Biochemist: The target is a bacterial HIT family protein: MSDDVFCRIISGELPCRKIYEDEHTLVFLDAADDVDGHTLVIPKKHVKNILDCDKETLAHVIETVQKVAKHYVDDCGWGGVDVMNANEPCAGQTVFHLHFHLVPRKADDGLPSFPKYTGTKLSKDELWQSLKMV

The starting minibinder is: GYIELEREVLKEARKAKSQKEFLKIIKDFLDKILELVKNASEESRIQIKAEAKWYAFVAYDEFKEKNPTSEDFSNQFHSLIEKFENQ

In silico complex, binder last:
Amino acid sequence: MSDDVFCRIISGELPCRKIYEDEHTLVFLDAADDVDGHTLVIPKKHVKNILDCDKETLAHVIETVQKVAKHYVDDCGWGGVDVMNANEPCAGQTVFHLHFHLVPRKADDGLPSFPKYTGTKLSKDELWQSLKMV
Amino acid sequence: GYIELEREVLKEARKAKSQKEFLKIIKDFLDKILELVKNASEESRIQIKAEAKWYAFVAYDEFKEKNPTSEDFSNQFHSLIEKFENQ
């Protein structure tokens, strides 16, 4: 399971529309056509998601996310960028190679930014006590 | 296994001479993937299906670059993807 589709893109076995590459990271357009400019930022090192990622790899990926997002806004005429990352299948992860999604945005583009949730099932005090790290 | 199917779909799709032939190639590929993952673990099923979808879109993009295509063709392709994702 260490030879995923993103590993095949990194090796050149599978083509992609590359946006940026450095020693540690690769950036390319998502293959699907769901939204204009849907971009993926990935490490070249295989790690599954943020739950098993080392500090150095995560830092490289986040620095590249920032660089690409700034390029979209500063150089490409976009007004903003959504940055998203899903970790584990229950959160929507389907490729088990760490990747961040960037979706460039413009004012009034009609696209949702955040999911609509249906409210809490537990009290805030119960959630707070169970989740706090202090 | 499924990696061979993925490599073959790109080769076959590149040879397609019509929108109808392309759609058949994609449908046949996706059906074979579904059969292969029928008894796989949930994690394997999720990842293999995501990879198959990726290959289908690569083929679709390449076909559109070389051939004029219609809204009906696009609708049929996306219908195949939606059906695949829901199984």

Structural biologist: The structures and the effects of all mutations are computed predictions, not measurements.

Biochemist: What happens in trial 1, with binder Phe57 to Ile and Asp61 to Gln?

Structural biologist: Phe57 rests on target Ala31 and Ala32, and Asp61 forms a salt bridge with target Arg17. The variant is predicted to bind worse. Ile57 still meets both alanines, but the bridge disappears, as does binder His78's hydrogen bond to target Asp33. Those losses may contribute. The starting sequence remains the working design.

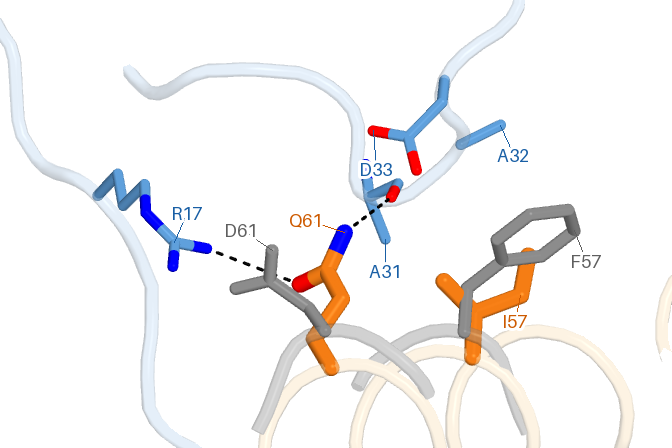
Phe57 to Ile and Asp61 to Gln, old side chains gray and new orange, with target Arg17, Ala31, Ala32 and Asp33 in blue. Dashes in these pictures mark polar contacts in a single prediction; the text follows the consensus of the predictions, so the two can differ.

Biochemist: Trial 2 is Ile46 to Asn and Tyr55 to Phe.

Structural biologist: Ile46 lies against target Pro89 and Thr94; Tyr55 touches target Leu14 and hydrogen-bonds to Arg8. Predicted affinity is much lower. Phe55 still meets both partners, without the bond, while Asn46 only grazes Thr94. Binder Glu43, Gln47 and Glu51 also lose polar contacts, suggesting that helix 3, the binder's main contact helix, sits less snugly.

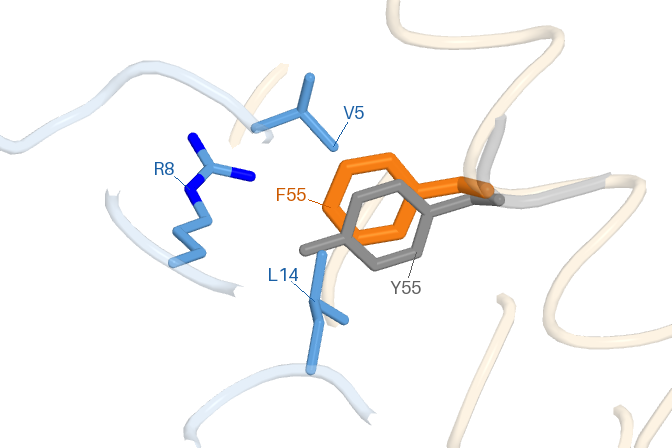
Tyr55 to Phe, beside target Val5, Arg8 and Leu14.

Biochemist: And trial 3, Gln47 to Asn with Phe57 to Val?

Structural biologist: Gln47 leans on target Phe96 and hydrogen-bonds to its backbone; Phe57 covers the target's alanine pair. This is a far poorer predicted binder. Shorter side chains might fall short of their partners, but the binder's placement is too uncertain to tell.

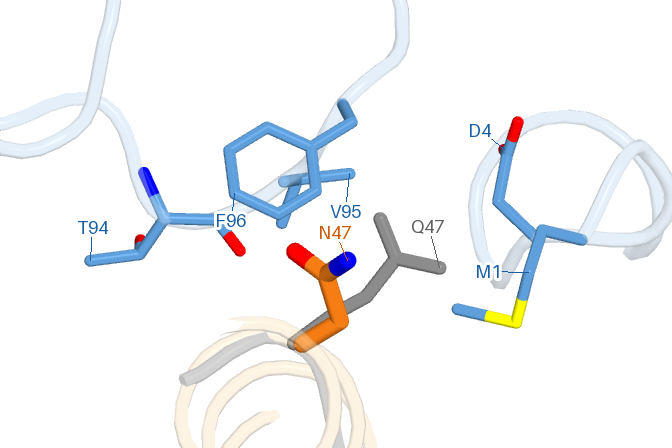
Gln47 to Asn, overlaid on the working design's pose, near target Thr94, Val95 and Phe96.

Biochemist: Trial 4 combines Ile46 to Met, Ala50 to Val and Phe57 to Val.

Structural biologist: Ile46 and Ala50 share target Thr94, while Phe57 sits on the alanines. Predicted binding is much worse. Met46 hardly reaches Thr94, Val50 meets target Val95 instead, and Val57 keeps only Ala31. Salt bridges to target Lys48 and Arg17 also vanish, so the new shapes may displace the helix.

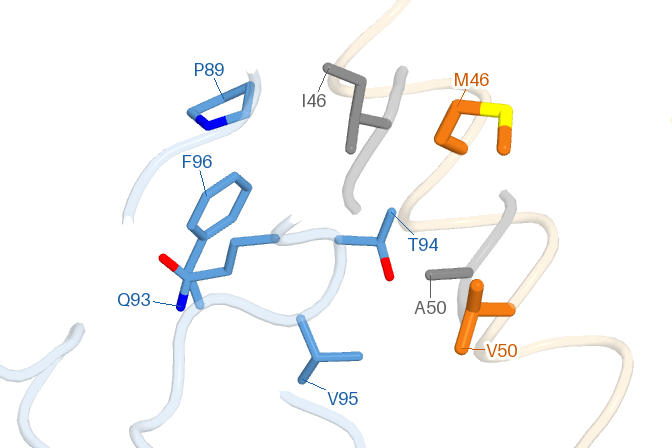
Ile46 to Met and Ala50 to Val, with target Pro89, Thr94 and Val95.

Biochemist: What about Ile46 to Tyr and Glu51 to His, in trial 5?

Structural biologist: Ile46 contacts target Pro89 and Thr94. Glu51 pairs with target Arg8 and hydrogen-bonds to Val5's backbone. Predicted affinity is far lower, and no reliable arrangement emerges. Crowding at 46 or the lost charge at 51 could be responsible.

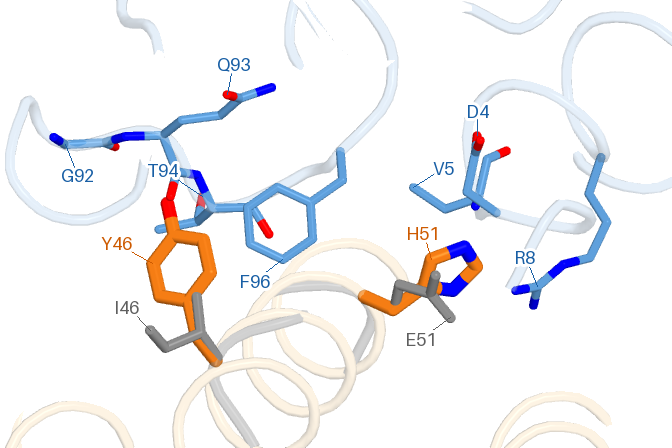
Glu51 to His and Ile46 to Tyr, overlaid on the working design's pose, near target Val5, Arg8 and Thr94.

Biochemist: Trial 6 has Tyr55 to Asn and Glu62 to Gln.

Structural biologist: Tyr55 engages target Arg8 and Leu14; Glu62 skims target Pro15. The pair is predicted to be tolerated, without a gain, and is not kept. Asn55 makes only faint contact and binder Glu51 loses its salt bridge, while binder Ile3 reaches target Asp3. Apparently neither bond to Arg8 is indispensable.

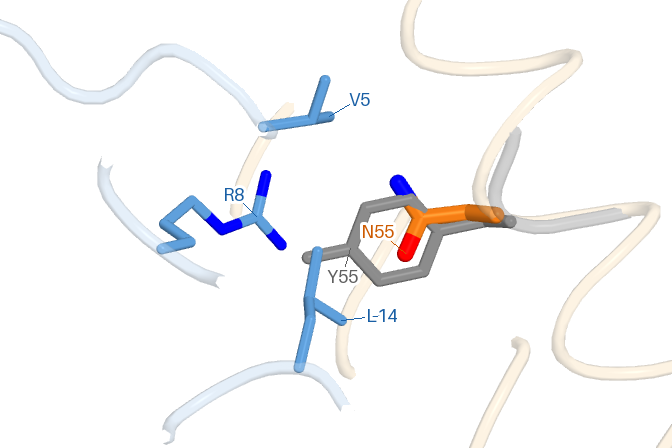
Tyr55 to Asn, beside target Val5, Arg8 and Leu14.

Biochemist: How does trial 7 fare, with Glu65 to Gln and His78 to Tyr?

Structural biologist: Glu65 pairs with target Arg17, and His78 hydrogen-bonds to target Asp33. The result is a poorer predicted binder. Tyr78 bonds to Asp33's side chain and backbone, and binder Lys64 gains a salt bridge there, but these may not repay the charge pairing that neutral Gln65 gives up.

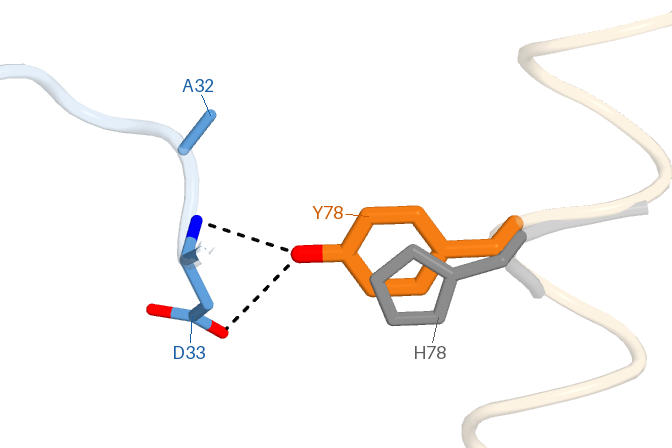
His78 to Tyr, with target Ala32 and Asp33.

Biochemist: Trial 8 brings Gln47 to Met and Asp61 to Tyr.

Structural biologist: Gln47 bonds to target Phe96's backbone, and Asp61 pairs with target Arg17. Predicted affinity is lower. Met47 touches target Met1 and Phe96, while Tyr61 lies against Arg17 and bonds to target Asp33. Methionine cannot replace glutamine's hydrogen bond, which may outweigh the added packing.

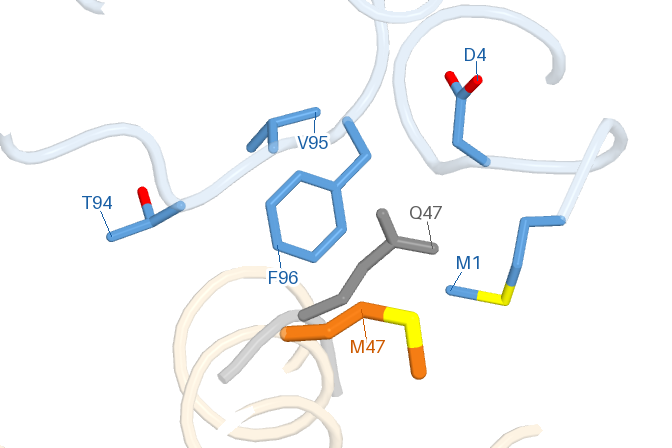
Gln47 to Met, near target Met1 and Phe96.

Biochemist: And Glu6 to Leu with Phe57 to Tyr, in trial 9?

Structural biologist: Glu6 forms a salt bridge with target Arg8, and Phe57 covers target Ala31 and Ala32. This is a better predicted binder and becomes the working design. Leu6 scarcely meets Arg8. Tyr57 keeps the ring's packing and adds a hydrogen bond to target Asp33, though either mutation could explain the gain.

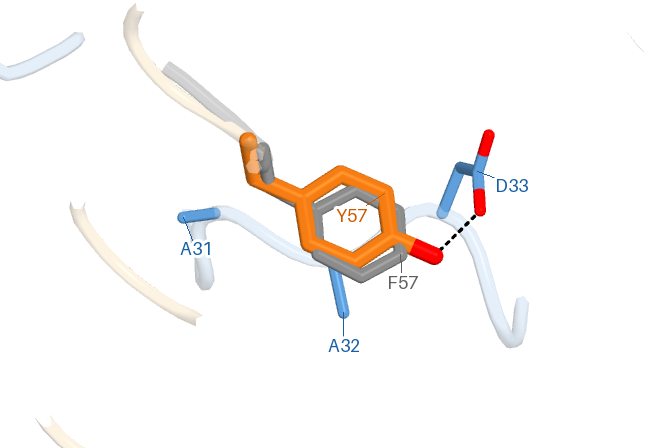
Phe57 to Tyr, with target Ala31, Ala32 and Asp33.

Biochemist: Trial 10 combines Lys53 to Arg, Trp54 to Ile and Asp61 to Asn.

Structural biologist: Lys53 has no lasting partner, and Asp61 pairs with target Arg17. Trp54 fills a largely hydrophobic target patch including Val5, Phe6, Ile9, Phe28 and Leu40. The variant is predicted to bind better, so all three mutations join the working design. Arg53 brushes target Ala32, Ile54 touches only Val5, and Asn61 hydrogen-bonds to target Ala31's backbone. That bond may help, but the contacts do not explain why so much packing can be spared.

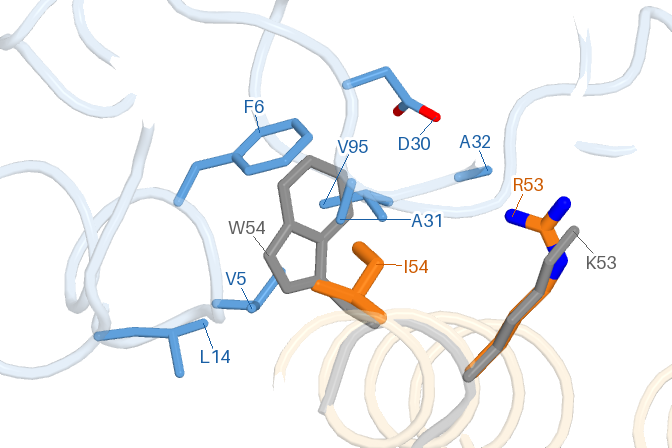
Trp54 to Ile and Lys53 to Arg, near target Val5, Phe6, Ala31 and Ala32.

Biochemist: What of trial 11: Ser44 to Phe, Glu51 to Tyr and Tyr55 to Leu?

Structural biologist: Ser44 makes no persistent contact, whereas Glu51 and Tyr55 both engage target Val5 and Arg8. The set is predicted to be very damaging. Tyr51 and Leu55 retain some packing but no polar bonds, and Phe44 finds no partner. Bonds to target Lys48, Phe96 and Asp33 also go, suggesting a widely loosened interface.

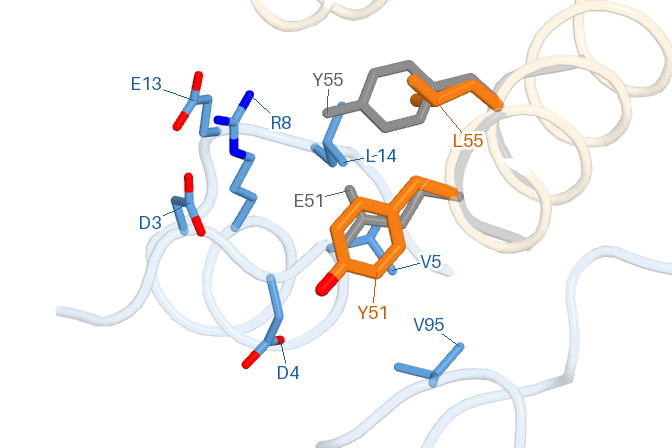
Glu51 to Tyr and Tyr55 to Leu, with target Asp4, Val5, Arg8 and Leu14.

Biochemist: Trial 12 is Tyr57 to Phe and Gln87 to Asn.

Structural biologist: Tyr57 covers the target's alanines and bonds to Asp33; Gln87 has no regular partner. Predicted affinity is about the same, and the working design stands. Phe57 keeps the packing without the bond, so the hydroxyl seems to matter little in this background.

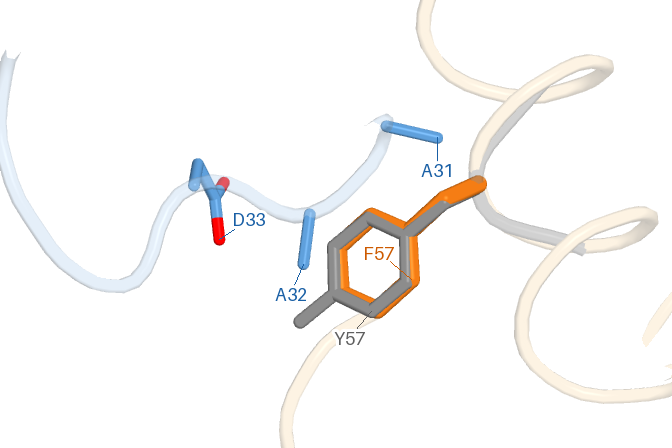
Tyr57 to Phe, beside target Ala31, Ala32 and Asp33.

Biochemist: And trial 13, with Arg53 to Met, Tyr60 to Val and Glu65 to Trp?

Structural biologist: Arg53 and Tyr60 lightly touch target Ala32 and Asp33 respectively, and Glu65 pairs with target Arg17. The variant is predicted to bind worse. None of the replacements holds a contact. As in trial 7, the lost salt bridge is a plausible cause.

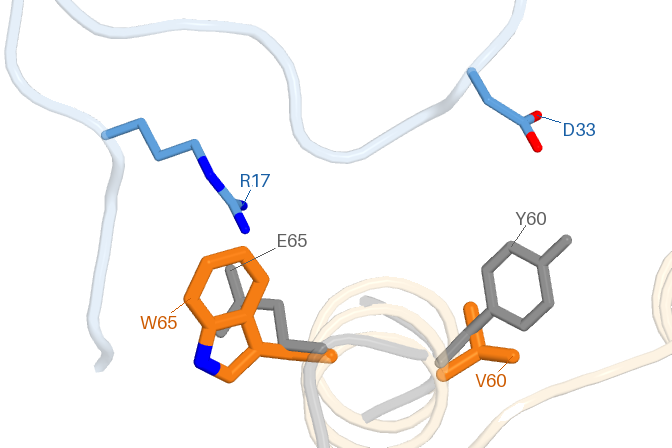
Glu65 to Trp and Tyr60 to Val, with target Arg17 and Asp33.

Biochemist: Trial 14 has Tyr2 to Asn, Tyr55 to Trp and Asn61 to Met.

Structural biologist: Tyr2 lacks a stable contact, Tyr55 meets target Val5, Arg8 and Leu14, and Asn61 bonds to target Ala31's backbone. This is a much poorer predicted binder. Trp55 lies against Arg8 and Leu14, and Met61 against target Asp33, both without hydrogen bonds. Binder Gln47 and Tyr57 lose theirs too, and binder Arg7 approaches target Arg8, probably adding repulsion.

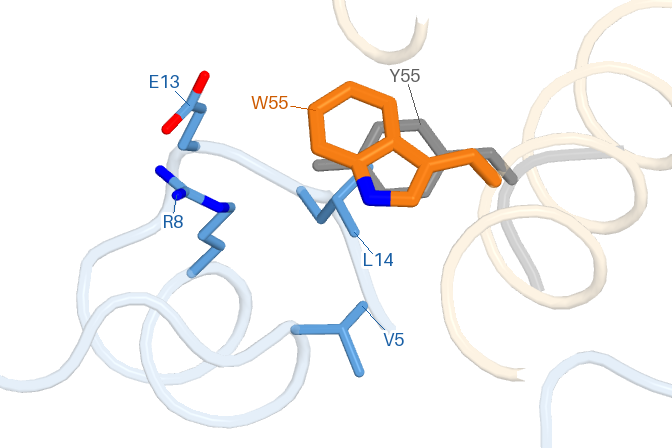
Tyr55 to Trp, near target Val5, Arg8, Glu13 and Leu14.

Biochemist: What about trial 15: Glu4 to Asp, Lys83 to Glu and Gln87 to Asn?

Structural biologist: None of these binder residues consistently touches the target. Predicted affinity is essentially unchanged, presumably because the replacements also stay clear of it. They are not carried forward.

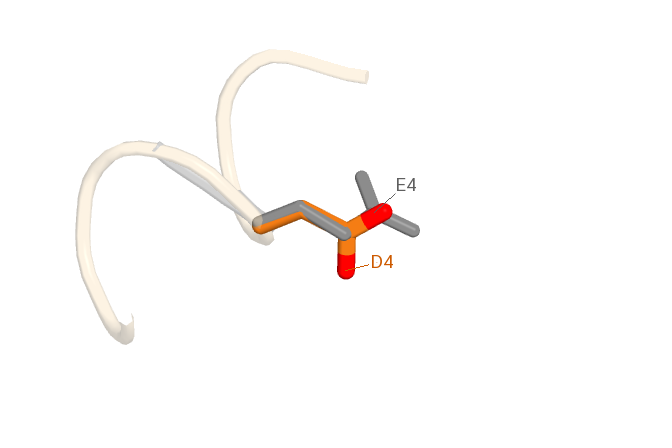
Binder Glu4 to Asp, with no target residue close enough to draw.

Biochemist: Trial 16 combines Glu51 to Asp, Arg53 to Glu and Tyr57 to Lys.

Structural biologist: Glu51 engages target Asp4, Val5 and Arg8, Arg53 grazes target Ala32, and Tyr57 spans target Ala31 to Asp33. Predicted affinity is far lower. Asp51 keeps only the Arg8 bridge, Glu53 loses contact, and Lys57 meets just the alanines. Binder Gln47's backbone bond also breaks. Charge alone may not suffice at 51, although the other mutations could share the blame.

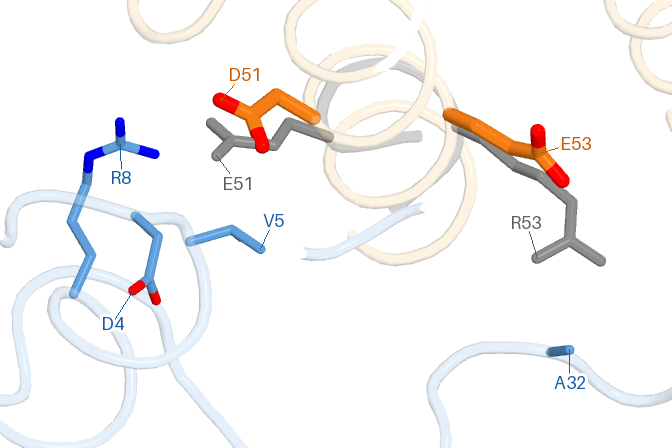
Glu51 to Asp and Arg53 to Glu, with target Asp4, Val5, Arg8 and Ala32.

Biochemist: Which design comes out best overall?

Structural biologist: The working design from trial 10, a better predicted binder than the start, with a confidently modelled interface. It carries Glu6 to Leu, Lys53 to Arg, Trp54 to Ile, Phe57 to Tyr and Asp61 to Asn: GYIELLREVLKEARKAKSQKEFLKIIKDFLDKILELVKNASEESRIQIKAEARIYAYVAYNEFKEKNPTSEDFSNQFHSLIEKFENQ

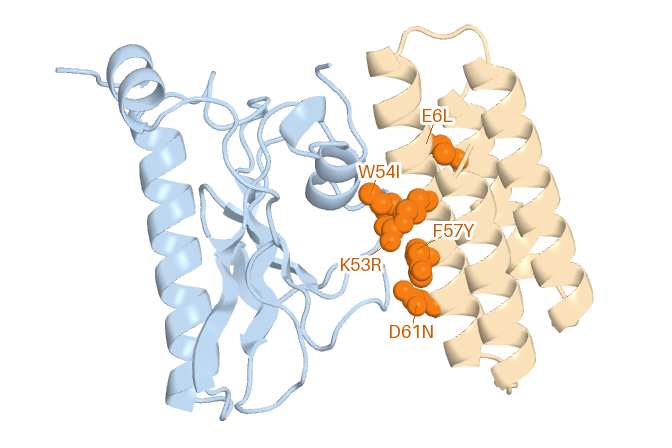
The final complex, target pale blue and binder pale orange, with side chains that differ from the start as orange spheres.

Biochemist: So what does this target want from a binder?

Structural biologist: The predictions favor a helix that combines close packing with hydrogen bonds to the target's backbone: binder Gln47 to Phe96, Glu51 to Val5, and Asn61 to Ala31. They favor hydrophobic Ile46 and small Ala50 against target Thr94, and an aromatic ring at 57, Tyr or Phe, over target Ala31 and Ala32. Acidic Glu43 and Glu65 flank these contacts, pairing with target Lys48 and Arg17.

Binder position 54 can be Ile rather than Trp. Position 55 accepts Tyr or Asn, whereas Phe, Leu and Trp appear only in much poorer predicted binders. Because mutations come in groups, these preferences are inferences, but the predictions argue against reshaping 46, replacing Gln47 or Glu51, removing the ring at 57, or neutralizing 65.